# Side-chain changes in a helical minibinder against the peptidase HycI

The site considered here on HycI, a hydrogenase maturation peptidase from Candidatus Omnitrophota, mixes nonpolar patches with charged groups across helices and loops. A binder has to cover the patches without stranding the charges, since a polar group stripped of water needs a new partner.

Target sequence: MSNLLTAEIDDLLKPAAALTVIICVGNTLRSDDGVGPYIASYLSNSKLLAVIDAGYNPENFIGEAAGLKPGRIVIIDAADFGGKAGEVKVINEGDIPGASLSTHAIPLKVIYHILKEDTASEIKFIGIQPKEVRHGECLSPEVRAAADKIITKIKKEFTDA

Starting binder, 63 residues, with two helices facing the site: MLTEEERRFEEAEEQIREMARKAAELLDAFKAEEERLKGMPNGKELAKAAYRQFRAQLRALFQ

All structures and effects on binding described here are computed by a model, and none has been measured. Each variant is made from the current lead, initially the starting binder, and compared with it. Residues belong to the binder unless identified as the target's.

## 1. Glu6 to Asp, Asp28 to Glu, Leu58 to Tyr

On helix 1, Glu6 grazes target His135 and Asp28 forms a salt bridge with target Lys109. Leu58, on helix 2, rests on target Val110. Computed binding goes down. Asp6 hydrogen-bonds to the histidine, Glu28 keeps the bridge, and Tyr58 spreads over target Glu59, Val110 and Ile114. The larger ring may disturb nearby packing, as Phe62 leaves target Ala105.

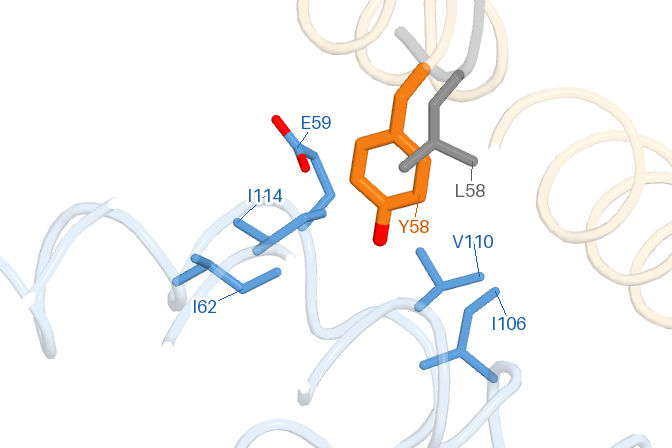
Leu58 to Tyr near target Glu59, Val110 and Ile114, with the old side chain gray, the new one orange and target residues blue. In every panel, a dashed line is a polar contact in that particular model; the description keeps to bonds found in a majority of the models.

## 2. Glu5 to Lys, Lys31 to Arg, Arg59 to Gln

Glu5 brushes target His135, Lys31 lies against target His113, and Arg59 on helix 2 pairs with target Glu59. The variant ranks lower. Arg31 adds a hydrogen bond to His113, but Lys5 and Gln59 find no lasting partner. Arg55 also loses its bridge to target Glu59, so leaving that carboxylate without either arginine may be the cost.

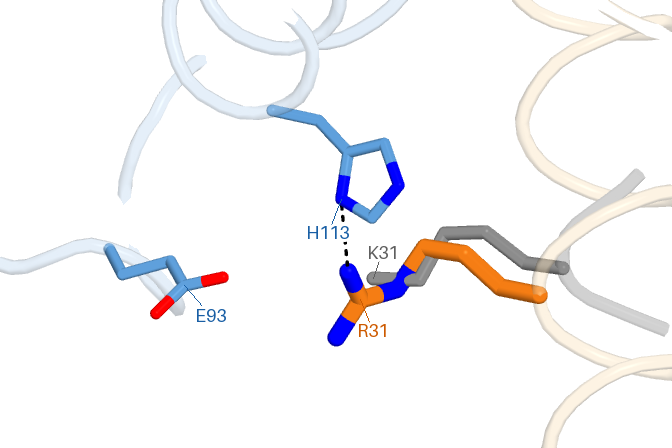
Lys31 to Arg, with target Glu93 and His113.

## 3. Glu5 to Lys, Glu13 to Leu, Arg17 to Ile

Along helix 1, Glu5 is at the edge of target His135, Glu13 forms a salt bridge with target Arg30, and Arg17 has no stable contact. Predicted affinity falls. Lys5 and Ile17 do not engage the target. Leu13 still touches the arginine but cannot balance its charge, a likely source of the loss.

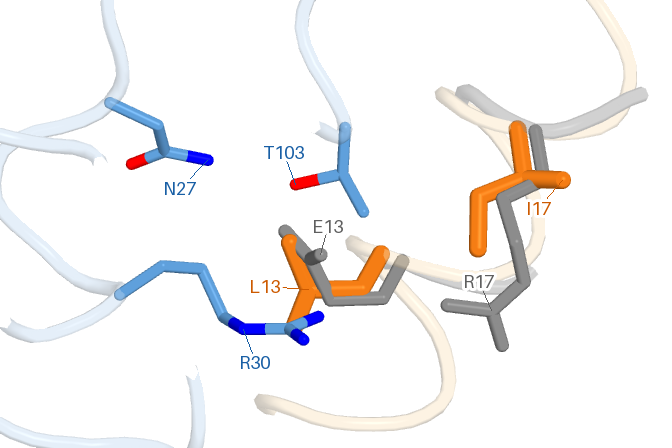
Glu13 to Leu and Arg17 to Ile, with target Asn27, Arg30 and Thr103.

## 4. Phe9 to Met, Met19 to Ile, Tyr51 to His

Phe9 covers target Leu29, Arg30 and His135, and Met19 skims target Tyr56 and Ala105. On helix 2, Tyr51 lies on target Glu117 and hydrogen-bonds to target Asp118. The combination is computed to be unfavorable. Met9 misses the arginine and Ile19 only grazes the alanine. His51 bonds to target His113 instead of Asp118, and giving up that acidic partner may matter.

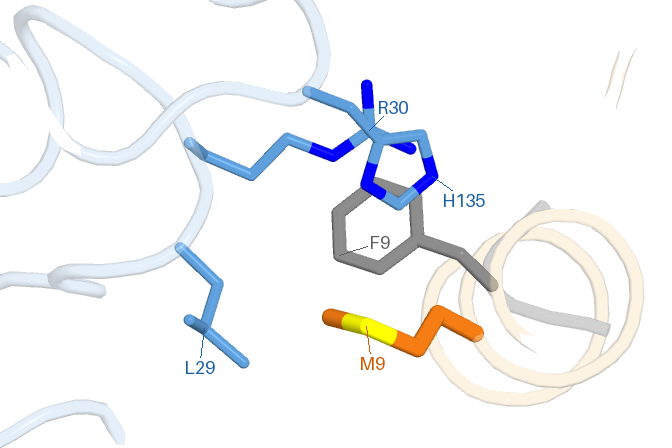
Phe9 to Met, with target Leu29, Arg30 and His135.

## 5. Ile16 to Asn, Lys31 to Leu, Phe62 to Lys

Ile16 sits against the target loop from Thr103 to Ala105, and Lys31 against target His113. Phe62, at the end of helix 2, contacts target Tyr56, Pro58, Ala105 and Ile106. Computed binding goes up, and this variant becomes the current lead.

Asn16 hydrogen-bonds to the backbone of target Thr103, and Leu31 keeps the histidine contact without a charge. Lys62 touches target Ile106 and takes over from Arg55 in a salt bridge to target Glu59. Glu13 and Met19 also settle against the loop. Better pairing of polar groups plausibly helps, although no single mutation can be credited.

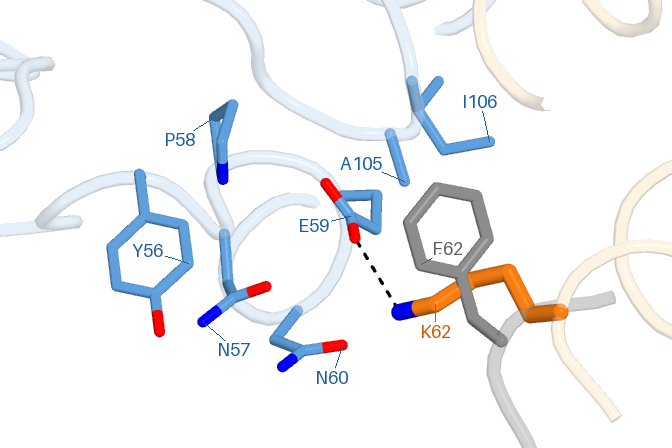
Phe62 to Lys, with target Tyr56, Pro58, Glu59, Ala105 and Ile106.

## 6. Ala12 to Glu, Ala49 to Glu

Neither Ala12 on helix 1 nor Ala49 on helix 2 has a regular target contact. Predicted affinity is essentially unchanged, and the lead is kept. Glu12 just reaches target Tyr56 and Glu49 stays clear, so both charges probably remain in water.

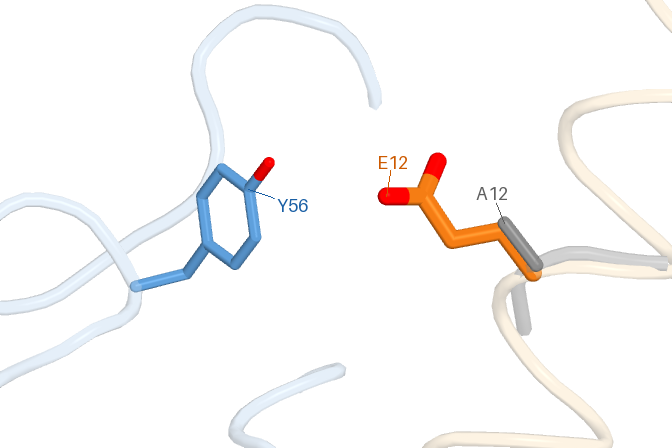
Ala12 to Glu, with target Tyr56.

## 7. Glu13 to His, Glu34 to Tyr, Tyr51 to Phe

In the current lead, Glu13 bridges to target Arg30 and hydrogen-bonds to target Thr103. Glu34 is near the like charge of target Glu117, and Tyr51 bonds to target Asp118. Computed binding goes down sharply. Tyr34 gains a hydrogen bond to Glu117, but His13 and Phe51 merely lie against the target. Losing polar links on both helices probably outweighs the gain.

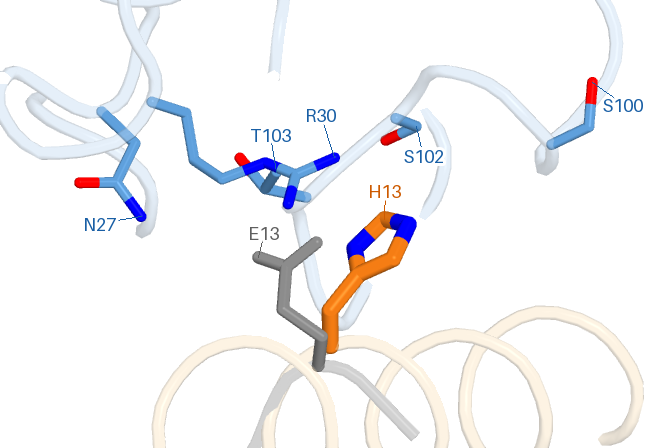
Glu13 to His, with target Arg30, Ser102 and Thr103.

## 8. Glu13 to His, Leu31 to Phe, Arg55 to Leu

Glu13 engages target Arg30 and Thr103, while Leu31 meets target His113. Arg55, on helix 2, lies over target Ile114 and pairs with target Asp118. This variant ranks far lower. The model cannot place the binder reliably, so new contacts cannot be read. Removing charged partners for both Arg30 and Asp118 is a plausible cause.

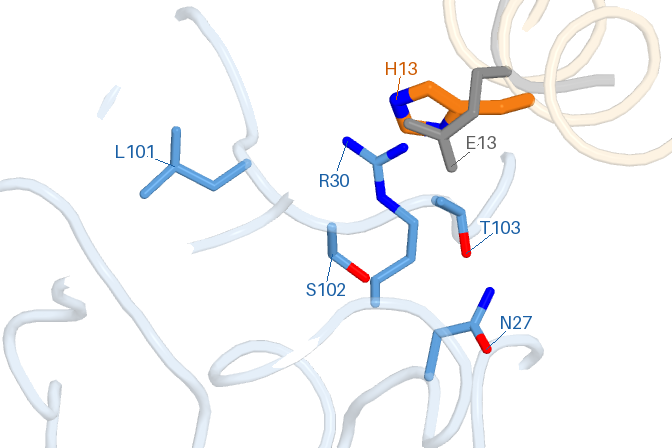
Glu13 to His, with target Arg30 and Thr103, in an uncertain placement.

## 9. Phe9 to Leu, Glu13 to Arg, Met19 to Glu

On helix 1, Phe9 lies on target Leu29, Arg30 and His135, Glu13 pairs with that same arginine, and Met19 touches target Ala105. Together the mutations are computed to be unfavorable. Leu9 and Glu19 lose contact. Arg13 puts a positive charge beside target Arg30, probably turning attraction into repulsion.

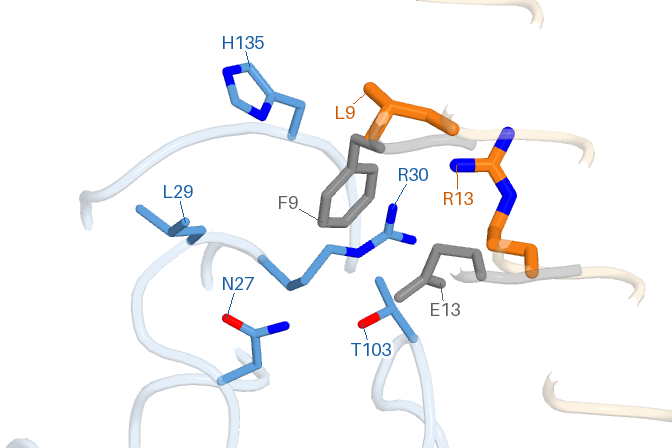
Glu13 to Arg and Phe9 to Leu, with target Leu29, Arg30, Thr103 and His135.

## 10. Phe9 to Leu, Met19 to Leu, Ala20 to Glu

Phe9 spans target Leu29, Arg30 and His135, and Met19 rests on target Ala105. Ala20 sits against target Pro107 and makes a backbone hydrogen bond with Ala105. Predicted affinity falls. Leu9 keeps only the arginine, and Leu19 hardly reaches the alanine. Glu20 adds a hydrogen bond to target Ser100 and more loop contact, but partly burying its charge may cost more than these return.

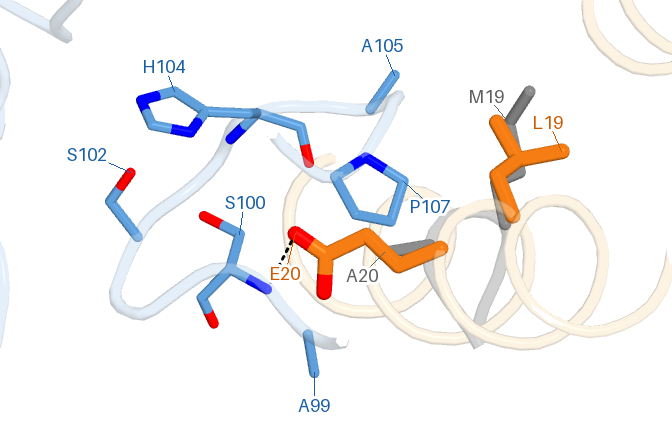
Ala20 to Glu and Met19 to Leu, with target Ser100, His104, Ala105 and Pro107.

## 11. Glu34 to Asn, Leu58 to Ile

Glu34 is close to target Glu117, and Leu58 contacts target Val110. The variant ranks about level with the lead, which stays. Asn34 removes the like-charge pairing without finding a partner. Ile58 only skims target Ile106 and Val110, while Phe54 gains contact with target Ile114. These shifts may be minor or may cancel.

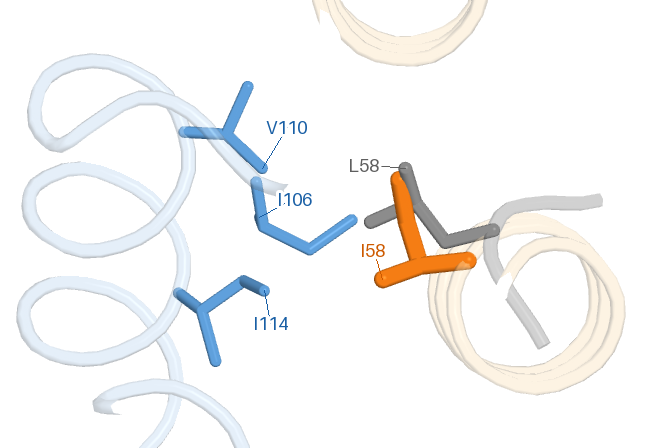
Leu58 to Ile, with target Ile106, Val110 and Ile114.

## 12. Glu13 to Ile, Tyr51 to His

Glu13 makes polar bonds to target Arg30 and Thr103, and Tyr51 to target Asp118. Predicted affinity falls steeply. Ile13 touches the same residues but bonds to neither, and His51 again turns to target His113. Arg17 also comes near the like charge of target Arg30. Nonpolar contact and a redirected hydrogen bond appear to be poor substitutes for the original pairs.

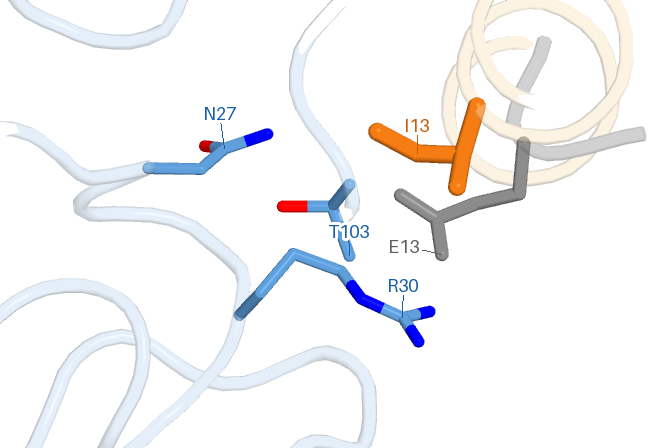
Glu13 to Ile, with target Asn27, Arg30 and Thr103.

## 13. Asn16 to Val, Glu34 to Tyr, Lys62 to Ile

Asn16 bonds to the backbone of target Thr103, Glu34 neighbors target Glu117, and Lys62 pairs with target Glu59. Computed binding goes down. Tyr34 again bonds to Glu117, but Val16 only brushes target Ala105 and Ile62 keeps just target Ile106. Glu13 and Leu58 also lose packing. The result suggests that polar groups at 16, 62 or both are useful.

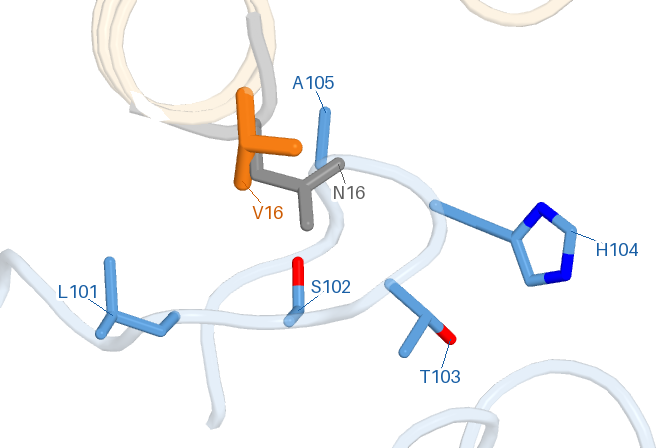
Asn16 to Val, with target Thr103, His104 and Ala105.

## 14. Glu6 to Ser, Phe9 to Asn

Near the start of helix 1, Glu6 grazes target His135 and Phe9 covers target Leu29, Arg30 and His135. The pair is computed to be roughly neutral and is not adopted. Neither new residue holds a contact. The phenyl ring therefore seems dispensable, and earlier losses involving position 9 may stem from the accompanying mutations.

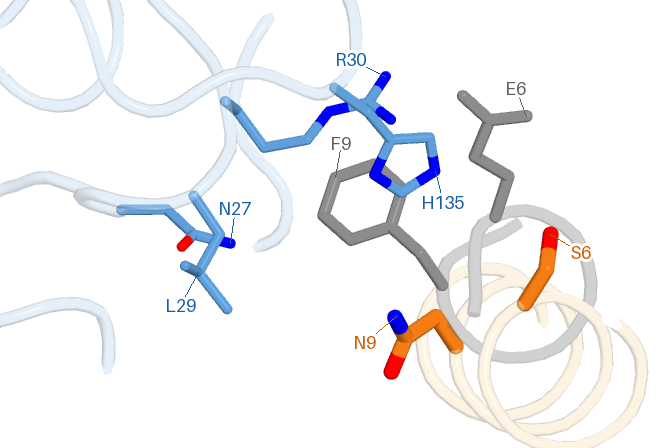
Phe9 to Asn and Glu6 to Ser, with target Leu29, Arg30 and His135.

## 15. Phe9 to Trp, Glu13 to Trp, Asp28 to Thr

Phe9 and Glu13 both meet target Arg30, the latter through its salt bridge, while Asp28 now only skims target Lys109. The variant ranks lower. Both tryptophans lie against the arginine, Trp13 also reaches target Thr103, and Thr28 makes no contact. Even large aromatic rings apparently fail to replace the carboxylate.

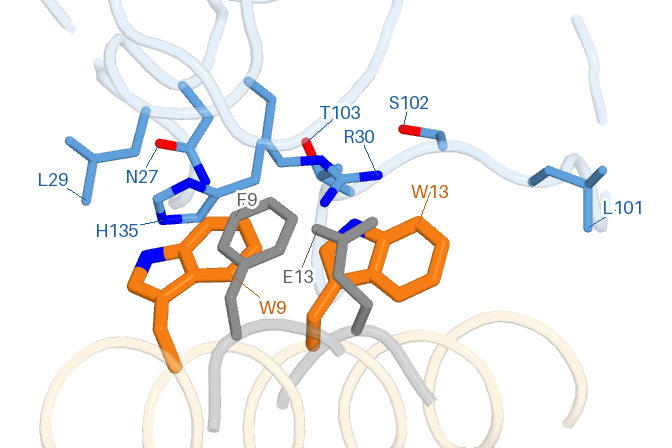
Glu13 to Trp and Phe9 to Trp, with target Leu29, Arg30, Thr103 and His135.

## 16. Glu6 to Thr, Leu31 to Asn

Glu6 lightly contacts target His135, and Leu31, late in helix 1, rests on target His113. Predicted affinity falls. Thr6 remains marginal, while Asn31 largely slips off its histidine, which Phe30 now touches. Since a variant with Ser6 was neutral, reduced nonpolar cover from position 31 is the likelier cause.

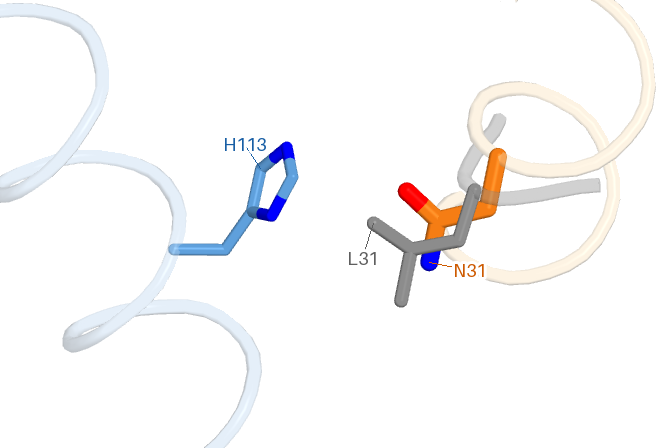
Leu31 to Asn, with target His113.

## 17. Asp28 to Asn, Tyr51 to Phe

Asp28 is at the fringe of target Lys109, and Tyr51 donates a hydrogen bond to target Asp118. The pair is computed to be strongly unfavorable. Asn28 has no stable contact. Phe51 lies on target Ile114 and Glu117 but has no hydroxyl for the aspartate. That missing bond is the likely reason, as every replacement of Tyr51 lacks it and ranks lower, though position 28 may contribute.

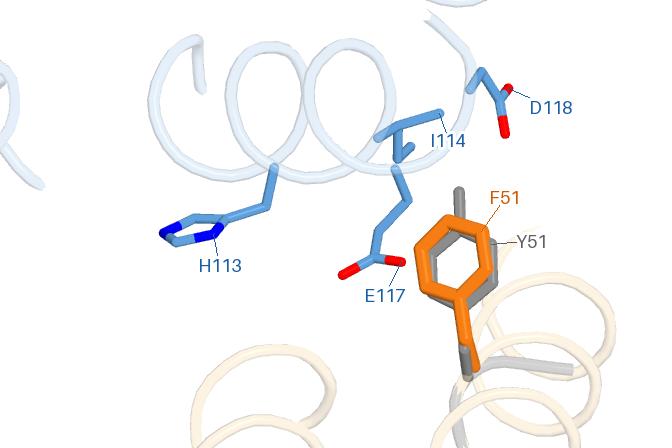
Tyr51 to Phe, with target Ile114, Glu117 and Asp118.

## 18. Met19 to Ile, Ala24 to Leu

Midway along helix 1, Met19 contacts target Ala105 and Ala24 scarcely reaches target Val110. Predicted affinity rises, and the variant becomes the current lead. Ile19 keeps the alanine contact, while Leu24 extends to target Gly98, Pro107 and Lys109. Filling space that alanine left open probably helps, although the two mutations are not separated.

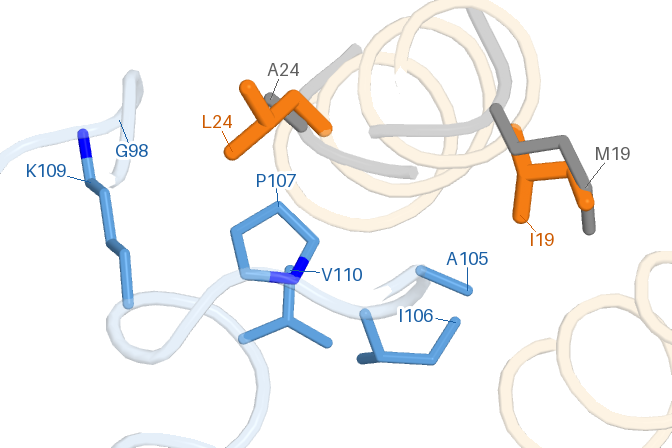
Ala24 to Leu and Met19 to Ile, with target Gly98, Ala105, Pro107 and Lys109.

## 19. Glu5 to Gln, Leu24 to Ile, Leu27 to Thr

Glu5 lies near the like charge of target Glu137. Leu24 covers target Gly98, Pro107 and Lys109, and Leu27 covers target Lys109, Val110 and His113. Computed binding goes down, so the lead stands. Gln5 has no partner, Ile24 loses the lysine, and Thr27 retains only the histidine. Side chains branched close to the backbone seem to lack leucine's reach here.

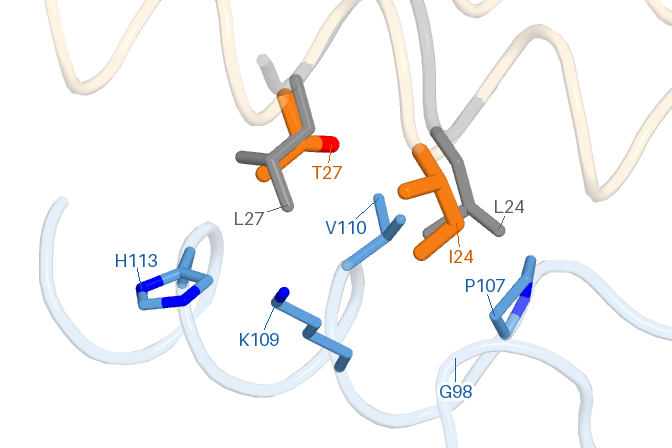
Leu24 to Ile and Leu27 to Thr, with target Gly98, Pro107, Lys109, Val110 and His113.

## The final design and what the target favors

The best design is variant 18, which carries Ile16 to Asn, Met19 to Ile, Ala24 to Leu, Lys31 to Leu and Phe62 to Lys. It ranks far higher than the starting binder, and its interface is predicted with confidence.

Final sequence: MLTEEERRFEEAEEQNREIARKALELLDAFLAEEERLKGMPNGKELAKAAYRQFRAQLRALKQ

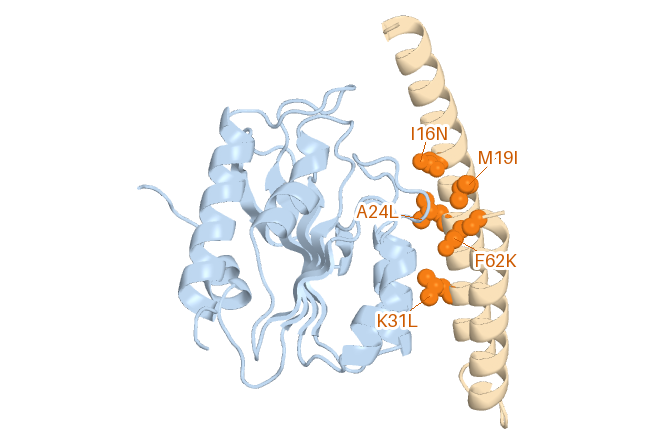
The final complex, with the target pale blue, the binder pale orange and side chains that differ from the start shown as orange spheres.

The predictions most consistently favor a carboxylate at binder position 13 for target Arg30 and a tyrosine at 51 for target Asp118, which Arg55 also engages. With less certainty, they favor Asn16 for the backbone of target Thr103 and Lys62 beside target Glu59, although that salt bridge is absent from the final model.

Between these polar sites, the predictions favor aliphatic side chains. Ile19 and a small Ala20 meet target Ala105 and Pro107, leucines at 24, 27 and 31 cover the target surface from Pro107 to His113, and leucine or isoleucine suits 58. Positions 6, 9, 12 and 49 appear more tolerant, and removing the charge at 34 brings no evident gain.

Because mutations come in groups, these assignments remain inferences. They argue against a positive charge facing target Arg30, against shortening the central leucines, and above all against trading the polar bonds at 13 and 51 for packing alone.